Client: How does an antibody grip a surface where oily side chains lie among acidic ones, which are costly to take out of water? The target is heat shock protein 15.

Target sequence: MRIDKYLWCVRYYKTRNIATEACKKGHIRINGEAAKASKEVFPQDKIQIRKDQITYEIVVNDLPESRVGAKLVDLYRTDNTPPEAFEQAQAQQQAQEYYRKKGEGRPTKKDRRELEQFLENE

Starting Fv: VH: QVQLVQSGAEVKKPGASVKVSCKASGYISEYTPVNWMRQAPGQGLEWMGWILTYAGKTTYADKFQGRVTFTLDTSISTAYMELSRLRSDDTAVYYCARYKGAPTDFSYWGQGTLVTVSS VL: DVVMTQSPLSLPVTLGQPASISCRSSQSLLLSKGFDMVHWYLQKPGQSPQLLIYLASNRASGVPDRFSGSGSGTDFTLKISRVEAEDVGVYYCMQAKDYPRTFGQGTKLEIK

Consultant: Every structure and binding outcome here comes from computation, with nothing measured. Numbering runs sequentially along each chain. At the start, VH CDR-H2 covers target F42, P43 and L63, CDR-H3 reaches target D62 and Y76, and VL gathers around target L75. Each mutant is built on and compared with the best design so far, the reference.

Client: If we introduce VH Y54F, should we expect an improvement?

Consultant: No, expect a decline. This CDR-H2 tyrosine hydrogen-bonds to the backbone of target M1 and V41. Phenylalanine keeps target F42 and L63 and meets E40, but loses both bonds and the packing on M1. A ring here probably needs its hydroxyl to suit the polar backbone nearby.

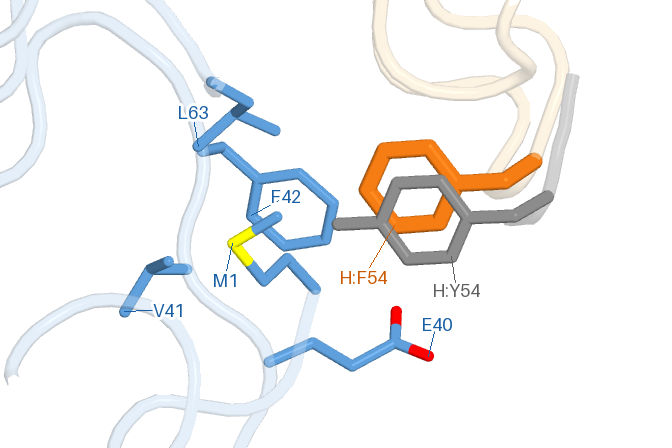
VH Y54F, with the old side chain gray, the new one orange, and target M1, E40, V41, F42 and L63 blue. Dashes in these pictures mark polar contacts in a single prediction; some don't hold up in repeat predictions, and the text doesn't count them.

Client: Rate VH L52Y + VL S32G: helps, hurts, or neutral?

Consultant: It helps greatly in the prediction and becomes the reference. VH Y52 keeps leucine's contacts with target F42 and L63 and adds P43, plausibly because a broad ring covers more of that nonpolar patch. VL position 32, in CDR-L1, only grazes target D74 before and after, though neighboring VL L31 gains target N61 and VL F35 gains D74. Either change could be responsible.

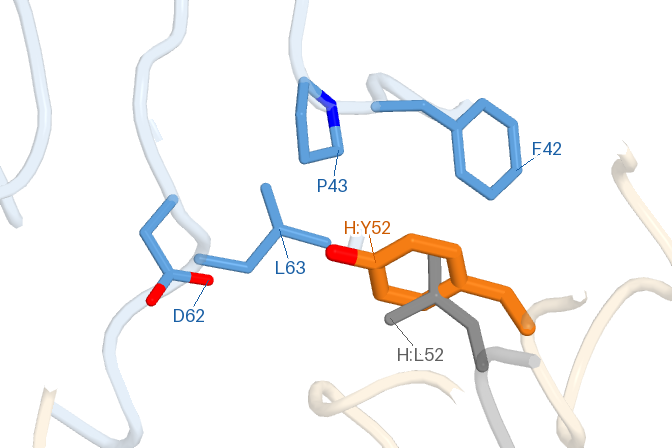
VH L52Y beside target F42, P43, D62 and L63.

Client: Will VH G101K + VL L31F let the binder engage the target more strongly?

Consultant: No, far less strongly, as modelled. In CDR-H3, glycine brushes target Y76, while lysine finds no lasting partner. VL F31 keeps target N61 and D74 and adds L75, R77 and T78, so more contact need not mean a better design. An unpaired charge or an oversized ring may be the cost.

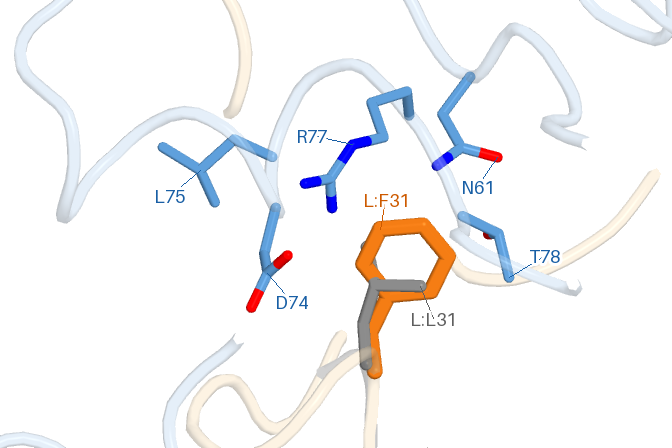
VL L31F near target N61, D74, L75, R77 and T78, with the old binder laid onto the new pose.

Client: Does the VL L31I mutant lose affinity?

Consultant: No, predicted affinity is preserved. Leucine rests against target N61 and D74, whereas isoleucine, which branches closer to the backbone, only skims them and L75. Close packing here seems dispensable, and the reference stands.

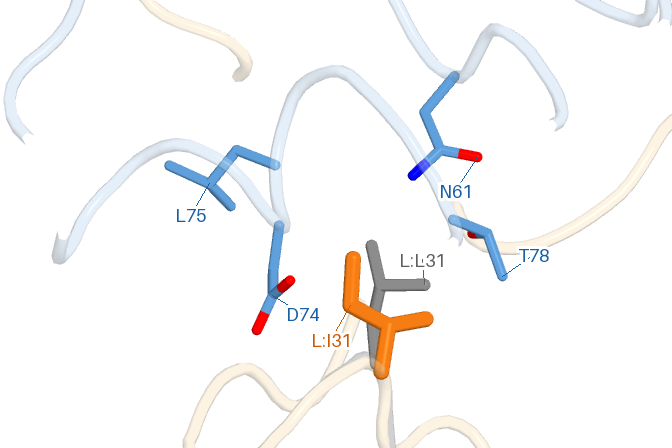
VL L31I beside target N61, D74, L75 and T78.

Client: Claim: VH S29Q + VL Y99F binds better than the reference. Agree or disagree?

Consultant: Disagree; it's predicted to be about equal. Glutamine in CDR-H1 lies against target E65 as serine does, and the CDR-L3 ring meets target Q44 with or without its hydroxyl. New backbone hydrogen bonds from VH E30 and Y31 to target E65 bring no evident benefit.

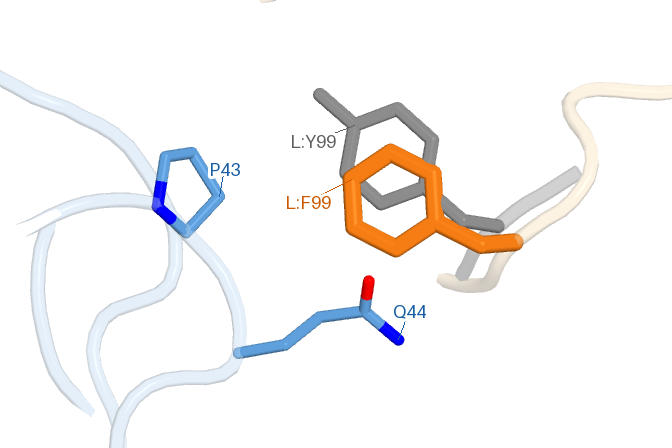
VL Y99F near target P43 and Q44, with the old binder overlaid on the new pose.

Client: Weaker or stronger: the binder with VH Y52L + A55S?

Consultant: Neither, by the prediction. VH L52 keeps target F42 but loses P43 and L63, while VH position 55 touches F42 as either alanine or serine. VH Y54 picks up target L63, which may compensate. This cautions against crediting the earlier gain to VH Y52 alone, though it stays in the reference.

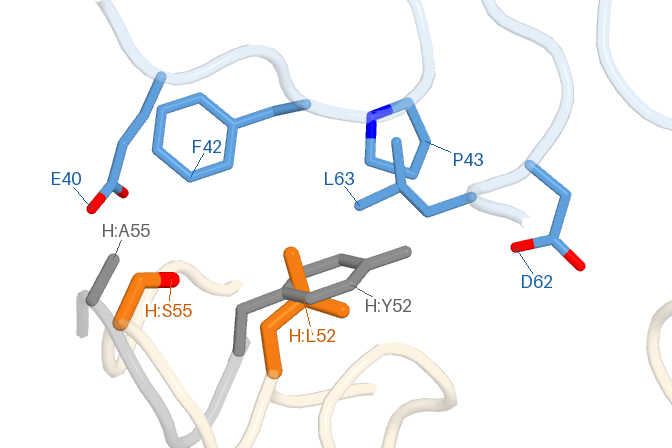
VH Y52L + A55S beside target E40, F42, P43, D62 and L63.

Client: If we introduce VL L55I, should we expect the binder to improve?

Consultant: No, expect no meaningful change. Both isomers in this CDR-L2 position sit against target L75, which suggests that either shape supplies the nonpolar surface that a leucine partner suits.

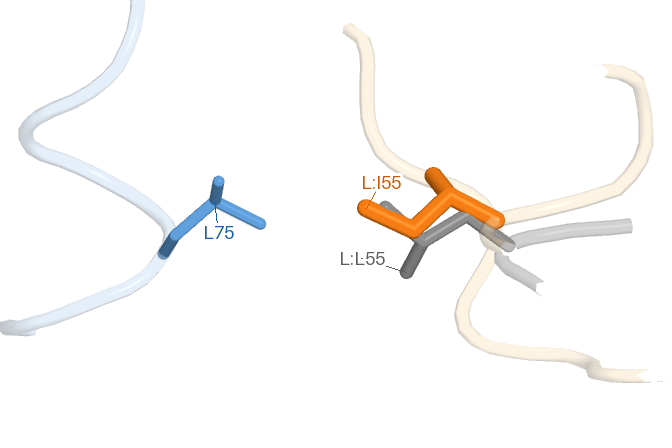
VL L55I beside target L75.

Client: How would you rate VH K100Y: helpful, harmful, or neutral?

Consultant: Neutral, as computed. This CDR-H3 lysine only just reaches target E65, and tyrosine makes no stable contact. Despite the opposite charges, the lysine apparently contributes little.

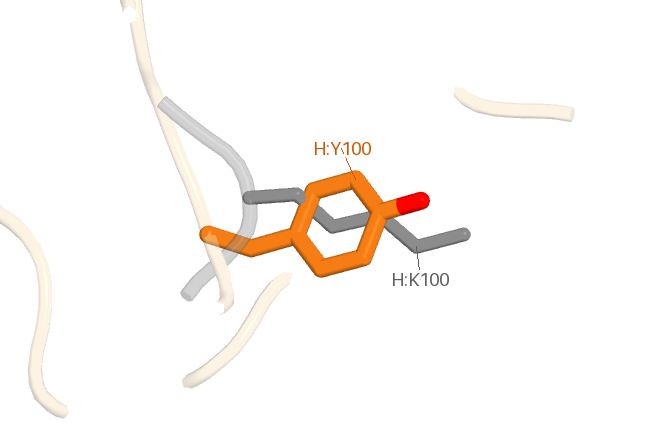
VH K100Y, with no target residue close enough to be drawn.

Client: Will VH G101D + VL F35M make the binder hold on more strongly?

Consultant: No, expect it to hold less strongly. Aspartate loses glycine's light touch on target Y76 and brings a negative charge toward an acidic site. In CDR-L1, methionine keeps target D74 and L75 but loses the ring's contact with L72. Repulsion, thinner packing or both could explain the decline.

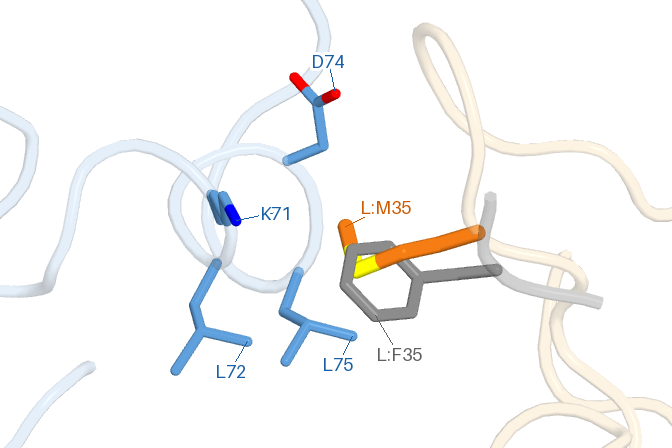
VL F35M beside target K71, L72, D74 and L75.

Client: Does VH Y54S + D105G lose affinity for the target?

Consultant: No, it gains predicted affinity and becomes the reference. Serine gives up tyrosine's bond to the target M1 backbone and its packing on M1 and F42, and only grazes E40. Glycine in CDR-H3 removes a carboxylate close to target D62, which now hydrogen-bonds to VH Y52. Relief of repulsion may outweigh the lost contacts, but neither change is isolated.

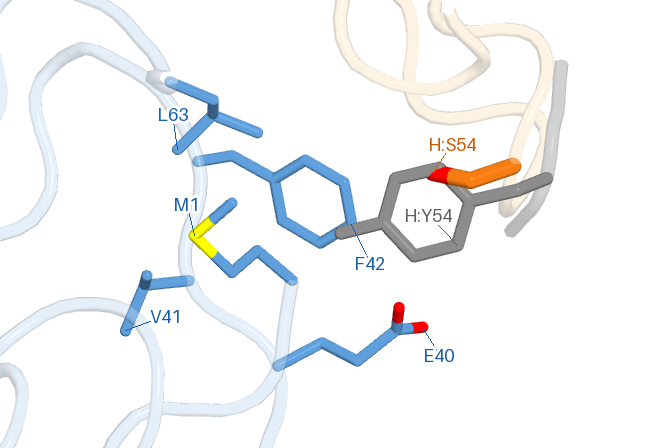
VH Y54S beside target M1, E40, V41, F42 and L63.

Client: Claim: VH Y52V + VL L31I is a better binder than the reference. Do you agree?

Consultant: I disagree; it's predicted to bind far worse. Valine keeps target F42 but loses P43, L63 and the hydrogen bond to D62. VL I31 loosens contact with target N61, D74 and L75. Since VL L31I alone is neutral in an earlier reference, suspicion falls on valine, which may be too short for this patch.

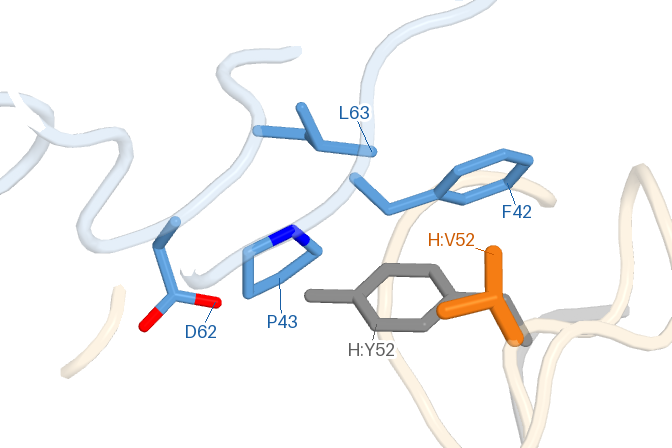
VH Y52V beside target F42, P43, D62 and L63.

Client: Weaker or stronger with VH K100H + VL Y99N?

Consultant: Neither, as modelled. VH position 100 has no steady partner as lysine or histidine. Asparagine drops the ring's contact with target Q44 at no apparent cost, so that contact looks peripheral.

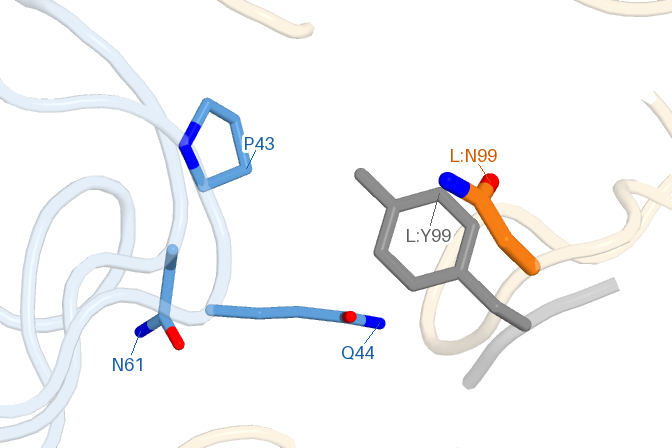
VL Y99N beside target P43, Q44 and N61.

Client: If we introduce VH G101L, should we expect an improvement?

Consultant: Yes, improvement is expected, and this becomes the reference. Glycine only brushes target E65 and Y76, whereas leucine lies against E65, presumably along its carbon stem. The loop seems to resettle: VH A102 gains contact with target D62 and a backbone hydrogen bond to Y76, and VH Y31 reaches E65. That apparently outweighs losing the VH Y52 bond and VH P103 contact to target D62, and the VL M37 contact to L75.

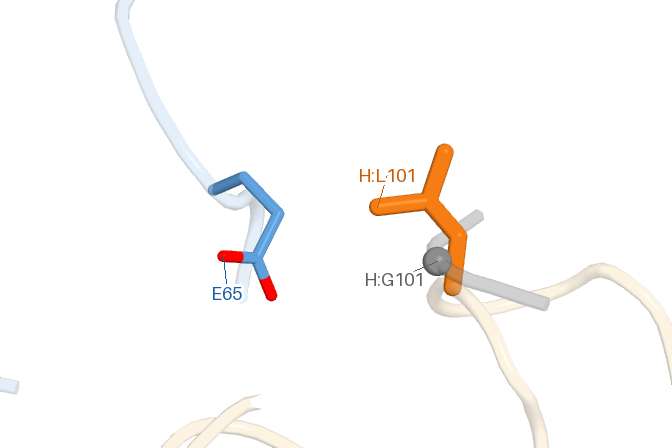
VH G101L beside target E65.

Client: Does VH A102P + VL G32S help, hurt, or make no difference?

Consultant: It hurts in the prediction. Proline keeps alanine's contacts with target D62 and Y76. Serine turns glycine's faint touch on target D74 into a hydrogen bond, but VL L31 loses target N61 and VL F35 loses D74. Those same contacts appear when VL G32 first comes in, hinting that serine shifts CDR-L1, although strain from proline remains possible.

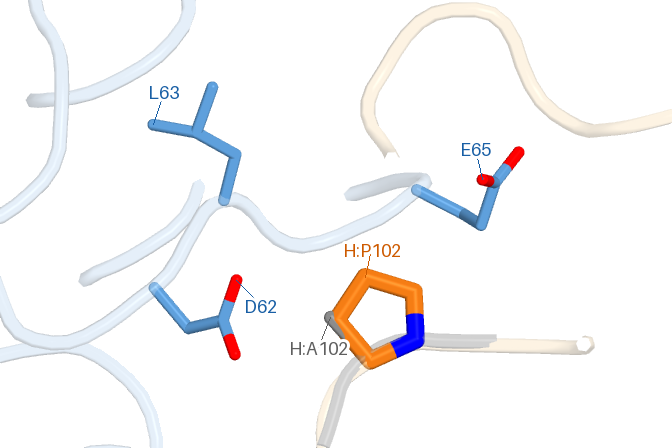
VH A102P near target D62, L63 and E65, with the old binder laid onto the new pose.

Client: Will VL G32N let the binder engage more strongly?

Consultant: No, about as strongly, by the prediction. Where glycine hardly meets target D74, asparagine packs against D74 and T78 and hydrogen-bonds to T78 and the backbone of D74 and R77. VL K33 loses its backbone bond to target D74. The new bonds may merely repay that loss and the displaced water. Glycine stays, but is evidently not the only option.

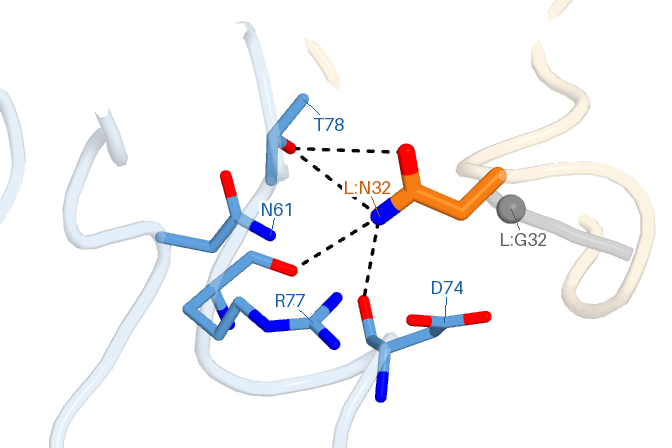
VL G32N near target N61, D74, R77 and T78, with the old binder overlaid on the new pose.

Client: Weaker or stronger: the binder with VH Y27S + S54I?

Consultant: Neither is expected. Serine in CDR-H1 loses only a glancing contact with target E65. At VH position 54, isoleucine trades serine's hydrogen bond to target E40 for packing on the same residue, seemingly an even exchange.

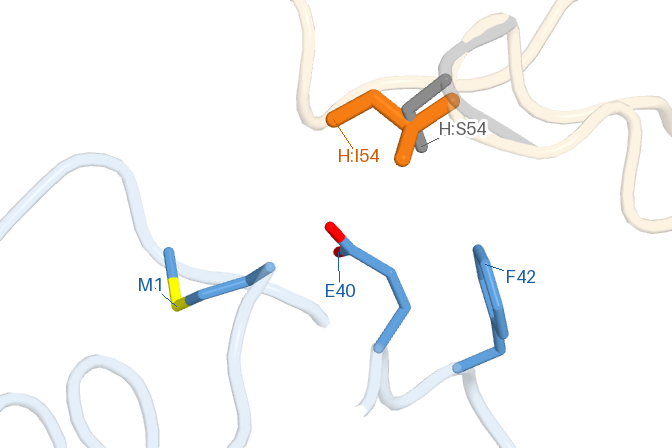
VH S54I beside target M1, E40 and F42.

Client: Which design ranks best overall?

Consultant: The one carrying VH L52Y + Y54S + G101L + D105G and VL S32G. It ranks far above the start, and its interface is predicted with confidence.

Final Fv: VH: QVQLVQSGAEVKKPGASVKVSCKASGYISEYTPVNWMRQAPGQGLEWMGWIYTSAGKTTYADKFQGRVTFTLDTSISTAYMELSRLRSDDTAVYYCARYKLAPTGFSYWGQGTLVTVSS VL: DVVMTQSPLSLPVTLGQPASISCRSSQSLLLGKGFDMVHWYLQKPGQSPQLLIYLASNRASGVPDRFSGSGSGTDFTLKISRVEAEDVGVYYCMQAKDYPRTFGQGTKLEIK

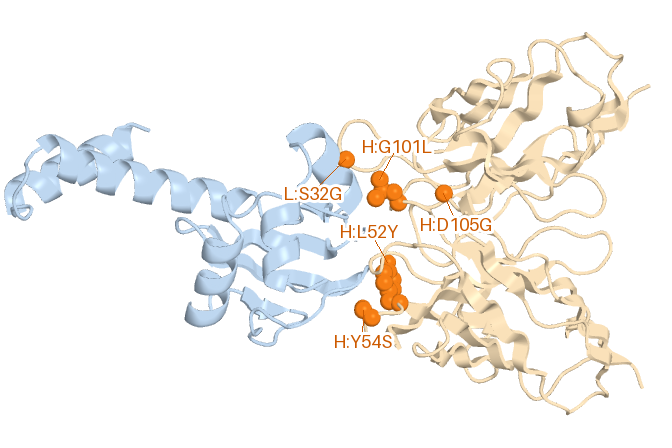
The whole final complex, with the target pale blue, the binder pale orange, and side chains that differ from the start as orange spheres.

Client: So what does this target want from a binder?

Consultant: The predictions favor covering two nonpolar patches. On target F42, P43 and L63, they favor a large side chain at VH 52, flanked by VH W50, A55 and K57. Tyrosine serves, and leucine is tolerated alongside VH S55 and Y54. Around target L72, L75 and Y76, the cover comes from hydrophobic VH P103 and VL L31, F35 and L55.

Near the acidic residues, they favor an uncharged set in CDR-H3: leucine at VH 101 against target E65, alanine at VH 102 with its backbone bonded to target Y76, and glycine over aspartate at VH 105. Glycine or asparagine suits VL 32 beside target D74. VH 54 accepts serine or isoleucine, while VH 27, 29 and 100 and VL 99 tolerate the substitutions tried.

They disfavor phenylalanine in place of tyrosine at VH 54. With less certainty, because these come in paired changes, they also argue against valine at VH 52, either charge at VH 101, proline at VH 102, phenylalanine at VL 31, serine at VL 32 and methionine at VL 35.